User: The target is a bacterial CoA-binding domain-containing protein.

Target sequence: MENLVEDFLKQKRFAVAGSFRNESKYAYKILKTLIKKGYEVFPVNPRMSEVEGKACYKTISDIPYSVDVVNIVTPPLITEGILKECLQKGIKRVWLQPGAESEAAIKFCHDNDIKVIYSMCVMLESLKEERHL

Starting nanobody, numbered sequentially along the chain: EVKLVESGGGLVQPGGSLRLSCAASGSDEEFVRMGWYRQTPGKQRDLVADILSSGLTSYGDSVKGRFTISRDNTKNTVYLQMNSLKPEDTAVYYCYGVADYDEVYWGQGTQVTVSS

Advisor: All structures and outcomes here are computed, so any change in binding is a prediction rather than a measurement.

User: The binder's V32, in CDR1, rests against the target's P46. What does V32I do?

Advisor: It ranks far worse than the starting design. I32 still touches P46, but the binder's E30 loses its salt bridge to the target's K58. The extra methyl group may nudge CDR1 out of position.

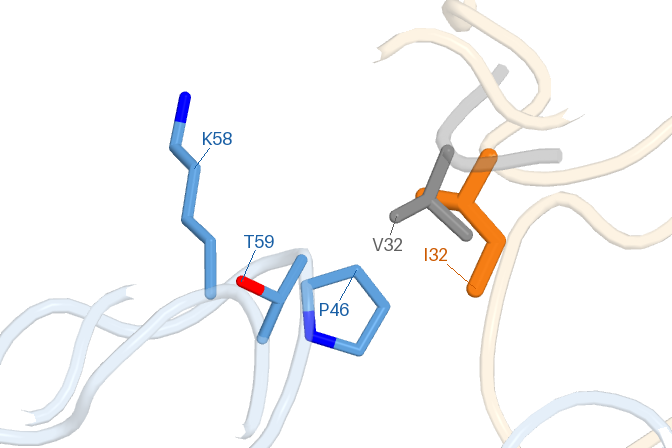
V32I is shown near P46, K58 and T59, with the old side chain gray, the new one orange and target residues blue. Dashes in these pictures mark polar contacts in a single prediction; the text counts only contacts that most of the models share.

User: In CDR3, Y101 nestles among the target's A17, G18, V44, N45, P46, T74, I78 and I82. How does Y101D fare?

Advisor: This mutant ranks far worse, and the prediction cannot place it reliably on the target. The tyrosine fills a largely nonpolar pocket, which probably needs a bulky, uncharged occupant. Aspartate is both short and charged.

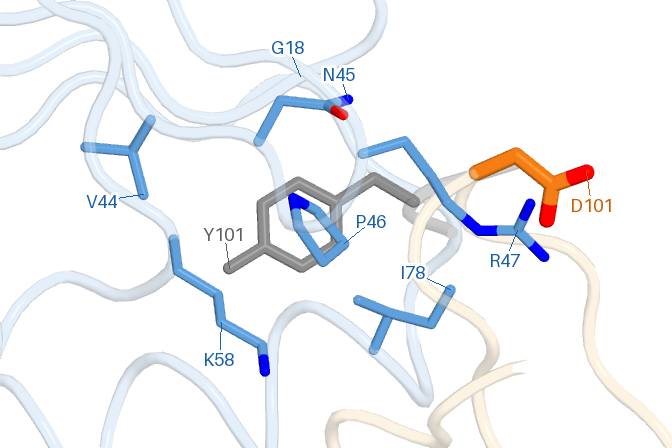
Y101D is laid onto the earlier design's pose, near G18, V44, N45, P46 and I78.

User: Next door, D102 forms a salt bridge with the target's R21. What about D102E?

Advisor: It ranks better and becomes the incumbent. E102 keeps R21, adds a salt bridge to K25, and lies against S19, hydrogen bonding to it. The longer side chain likely carries the same charge further into this basic loop, outweighing the hydrogen bond that the binder's D100 loses with the target's N45.

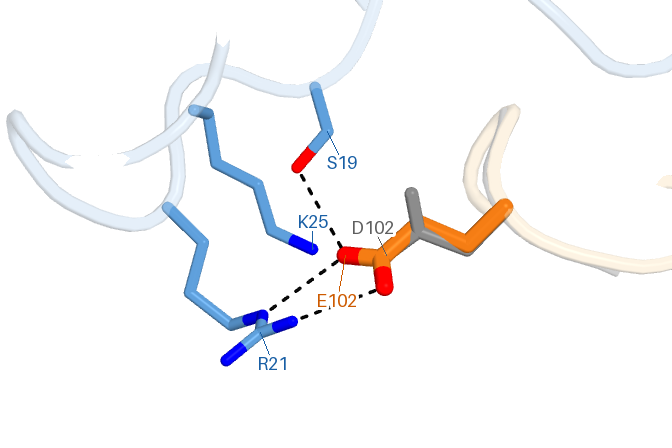
D102E is shown with S19, R21 and K25.

User: What if Y101R replaces the tyrosine in the pocket around the target's V44, P46 and I78?

Advisor: The mutant ranks far worse than the incumbent, with no dependable binding mode. Arginine has the length that aspartate lacks, but it too would bury a charge and remove the ring, which presumably suits these nonpolar walls.

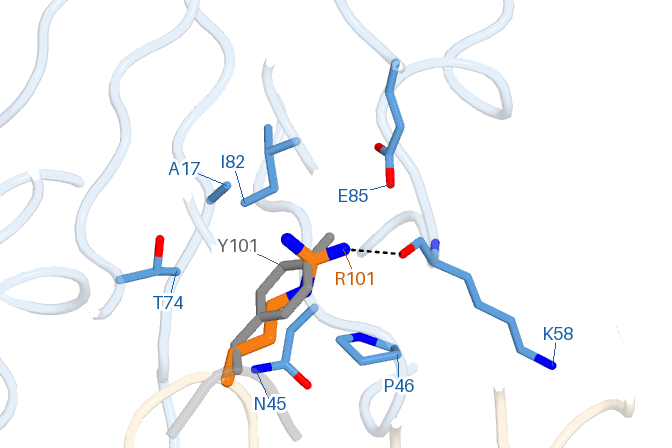
Y101R is shown near A17, N45, P46, T74 and I82.

User: In the incumbent, V32 touches the target's P46 and T59, while S58 in CDR2 touches K84. What happens with V32S and S58T together?

Advisor: The pair ranks far worse, and its placement is uncertain. Serine gives up valine's nonpolar surface, which could matter beside a proline, but neither substitution can be blamed separately.

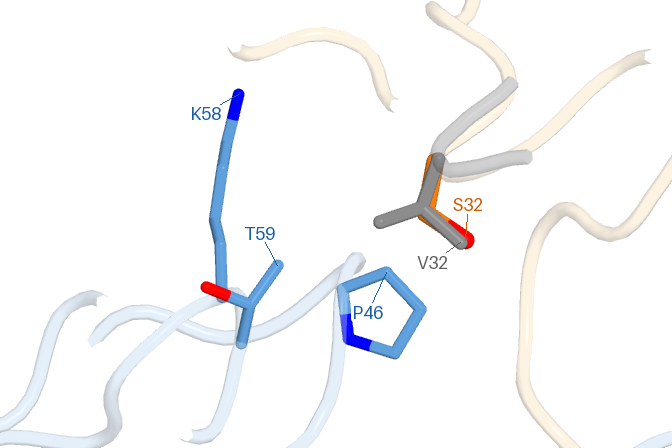
V32S is shown near P46, K58 and T59.

User: E102 engages the target's S19, R21 and K25. How does E102Y compare?

Advisor: Far worse is how it ranks, and no trustworthy pose emerges. Tyrosine cannot form the salt bridges that aspartate and glutamate make here, so the position probably depends on negative charge.

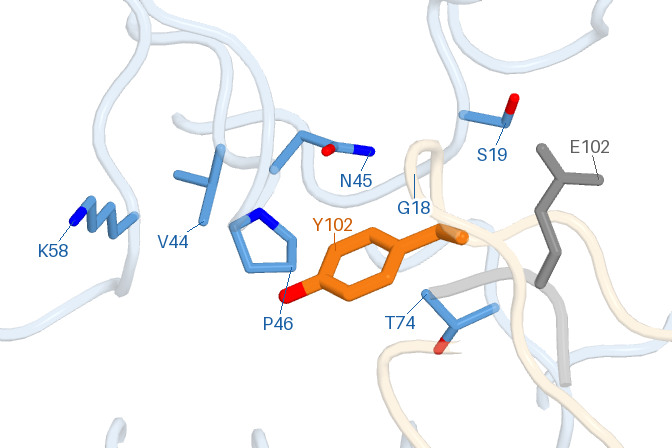
E102Y is shown near G18, S19, V44, N45 and T74.

User: L52, in CDR2, leans on E85 in a target helix. What does L52F give?

Advisor: This one ranks better and takes over as the incumbent. F52 spreads across G81, K84 and E85. Glycine has no side chain, so it likely leaves a flat stretch of helix for the ring to cover. The binder's L56 also gains contact with K84, and its R33 gains a hydrogen bond to the backbone of the target's L77.

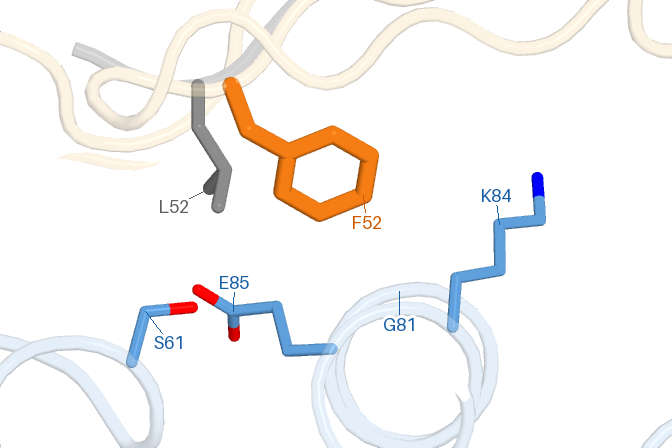
L52F is shown with S61, G81, K84 and E85.

User: D100, in CDR3, lies against the target's R47 and forms a salt bridge with it. And D100G?

Advisor: The ranking is about the same, so D100 stays. G100 only grazes P46 and R47, but the binder's E102 and E103 now form salt bridges with R47, which may compensate. Elsewhere, the binder's L56 gains the target's E85, while its V32 loses T59 and its W106 loses L77.

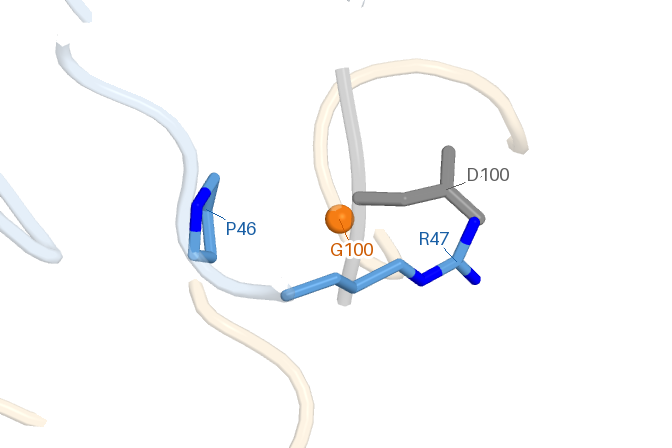
D100G is shown with P46 and R47.

User: R33, in CDR1, touches the target's G81, hydrogen bonds to the L77 backbone and sits near the similarly charged K84. S58 touches K84 and hydrogen bonds to it. What about R33I with S58Y?

Advisor: Together they rank better, and both pass into the new incumbent. I33 keeps the G81 contact, while Y58 lies against K84 and reaches the target's F108. The binder's L56 picks up E85, and its Y96 picks up L77. Relieving repulsion and covering more nonpolar surface could each make up for the lost hydrogen bonds, but the credit cannot be divided.

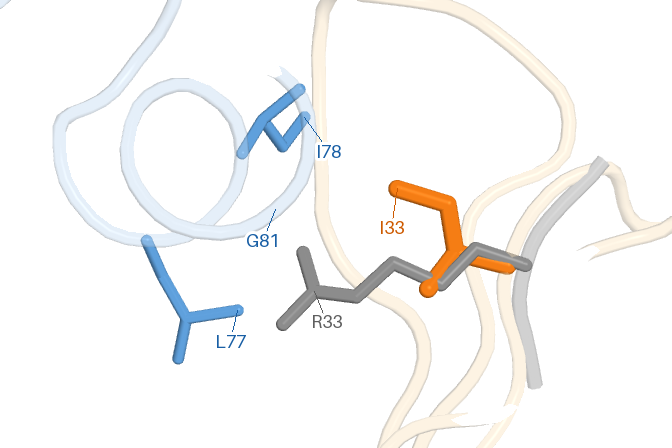
R33I is shown with L77, I78 and G81.

User: L56, in CDR2, now contacts the target's K84, E85 and Q88. How does L56Y do?

Advisor: It ranks about level with the incumbent, which is retained. Y56 touches K84 and Q88 but not E85. The ring apparently offers nothing beyond what leucine supplies.

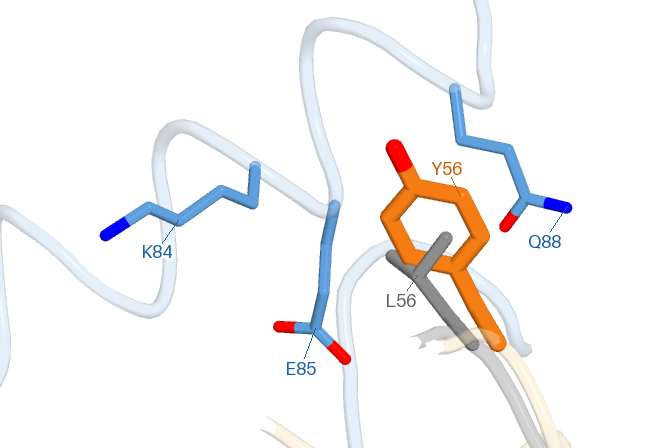
L56Y is shown with K84, E85 and Q88.

User: And L56F, replacing that same leucine against K84, E85 and Q88?

Advisor: Again the ranking hardly moves, and leucine stays. Like tyrosine, F56 keeps K84 and Q88 and lets go of E85. The hydroxyl seems unimportant, and several large, uncharged side chains appear to serve equally.

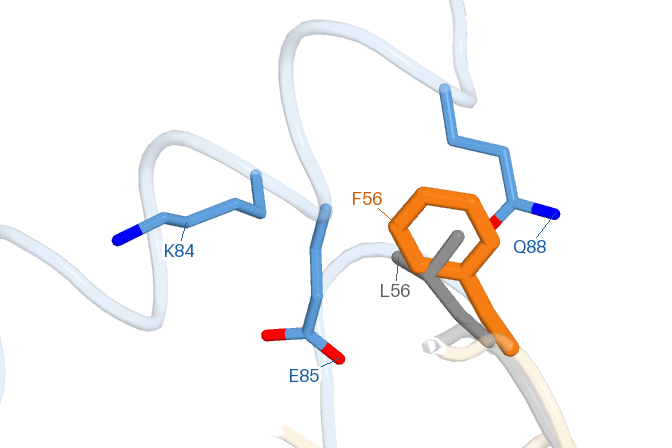
L56F is shown with K84, E85 and Q88.

User: S54, also in CDR2, just brushes the target's S61. What does S54V do?

Advisor: It ranks worse, even though V54 makes fuller contact with S61. The contacts do not explain the drop. A small polar residue may simply suit this edge of the interface.

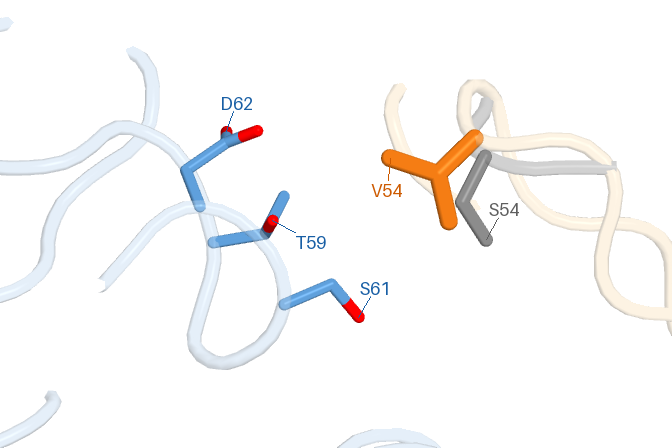
S54V is shown near T59, S61 and D62.

User: F52 covers the target's G81, K84 and E85. What happens on returning to leucine with F52L?

Advisor: The reversion ranks far worse. L52 reaches only E85, and the binder's L56 loses its own contact with that residue, although D50 in CDR2 gains contact with K84. This supports the inference that the ring's broad coverage of the helix matters.

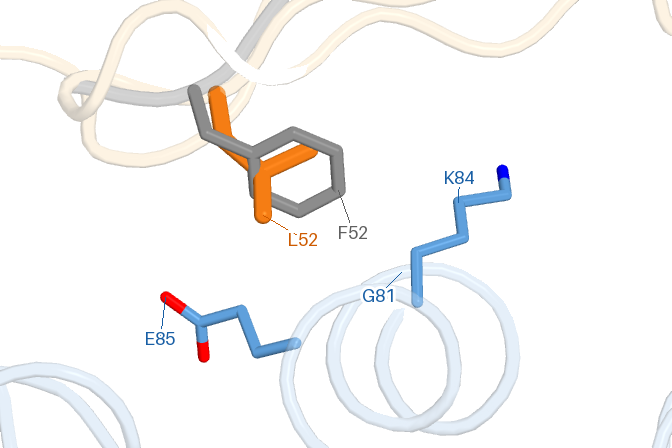
F52L is shown with G81, K84 and E85.

User: How about S54A, at the serine that lightly touches the target's S61?

Advisor: Alanine ranks worse too. It has no consistent contact with the target, and the binder's Y96 and V104 both lose L77. Since valine and alanine each remove the hydroxyl, serine may help through hydration or loop shape, though the contacts establish neither.

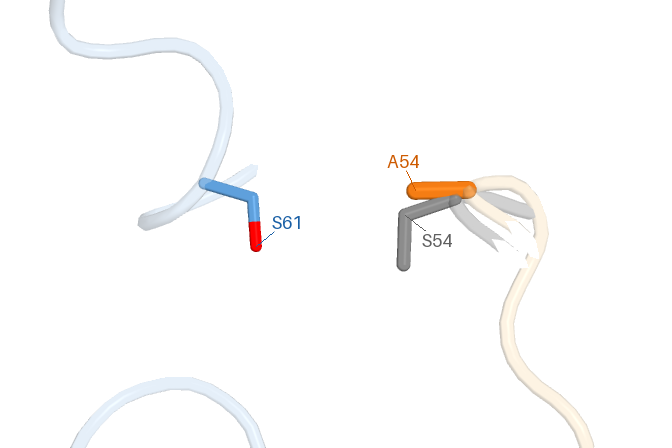
S54A is shown with S61.

User: F52 lies over the target's G81, K84 and E85, and the neighboring S53 skims T59. What do F52I and S53Y do together?

Advisor: This mutant ranks far worse. Y53 meets the target's K58, while I52 retains only E85. The narrower footprint resembles leucine's, so losing the ring is a plausible cause, but the effect of S53Y remains unknown.

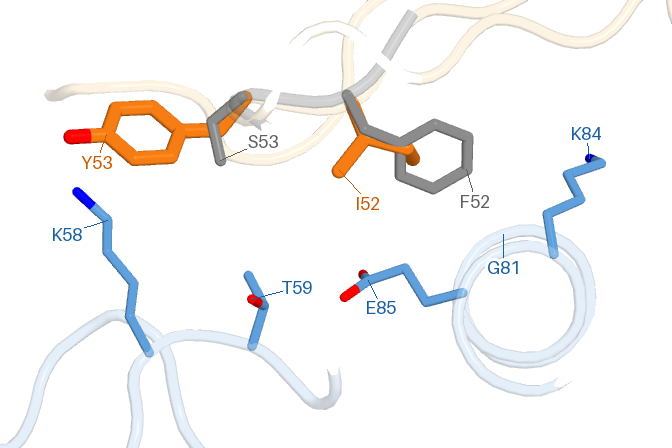
F52I and S53Y are shown with K58, T59, G81, K84 and E85.

User: What does L56R do where leucine meets the target's K84, E85 and Q88?

Advisor: Arginine ranks far worse. It touches only Q88 and forms no salt bridge with E85. The binder's V32, Y58 and Y96 also lose the target's T59, F108 and L77, respectively. A positive charge near K84 may unsettle the interface in a way that the uncharged rings do not.

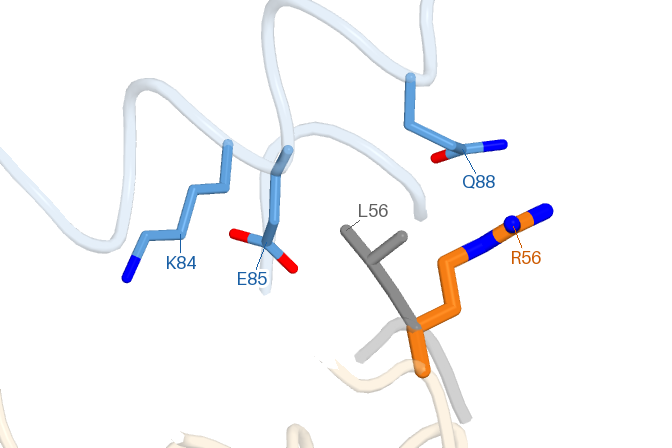
L56R is shown with K84, E85 and Q88.

User: D100 pairs with the target's R47, and Y101 fills the pocket around V44, P46 and I78. What about D100G with Y101K?

Advisor: The combination ranks far worse, and the prediction cannot settle how it sits. D100G alone is roughly neutral in an earlier incumbent, so Y101K is the likelier cause. Like aspartate and arginine, lysine swaps the ring for a charge.

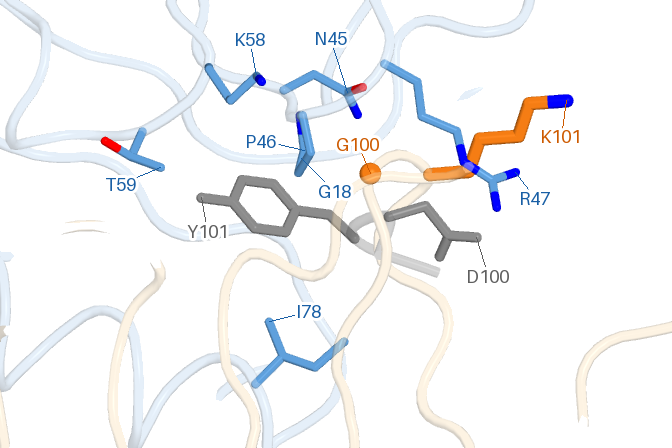
Y101K and D100G are laid onto the earlier design's pose, near G18, N45, P46, R47 and I78.

User: Which design is best overall, and what does this target want?

Advisor: The best carries R33I, L52F, S58Y and D102E. It ranks far better than the start, and its interface is predicted with confidence.

Final sequence: EVKLVESGGGLVQPGGSLRLSCAASGSDEEFVIMGWYRQTPGKQRDLVADIFSSGLTYYGDSVKGRFTISRDNTKNTVYLQMNSLKPEDTAVYYCYGVADYEEVYWGQGTQVTVSS

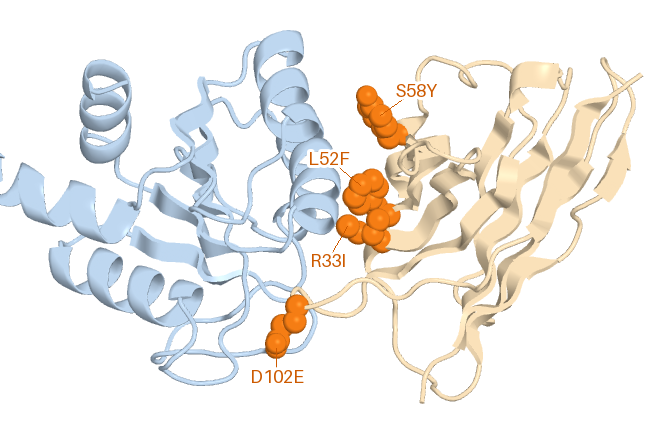
The whole final complex is shown with the target pale blue, the binder pale orange and the side chains that differ from the start as orange spheres.

In CDR3, the predictions favor tyrosine at 101 for the target's pocket around V44, P46, I78 and I82, and glutamate at 102 to reach S19, R21 and K25. Position 100 appears more forgiving, perhaps because neighboring acidic residues can take over R47.

Along the target's helix from G81 to Q88, they favor phenylalanine at binder position 52 and a large, uncharged residue at 56. I33 and Y58 are favored as a pair, covering G81, K84 and F108.

The binder's Y37, Y96, V98, V104 and W106 cover the target's L77 and I78, while its E29, E30 and D50 pair with R47, K58 and K84. These positions are never varied, so their individual worth is unknown.

The predictions argue against a charge at binder position 101, losing the acid at 102, leucine in place of the ring at 52, and arginine at 56. They also favor keeping valine at 32 and serine at 54, where even modest substitutions rank worse.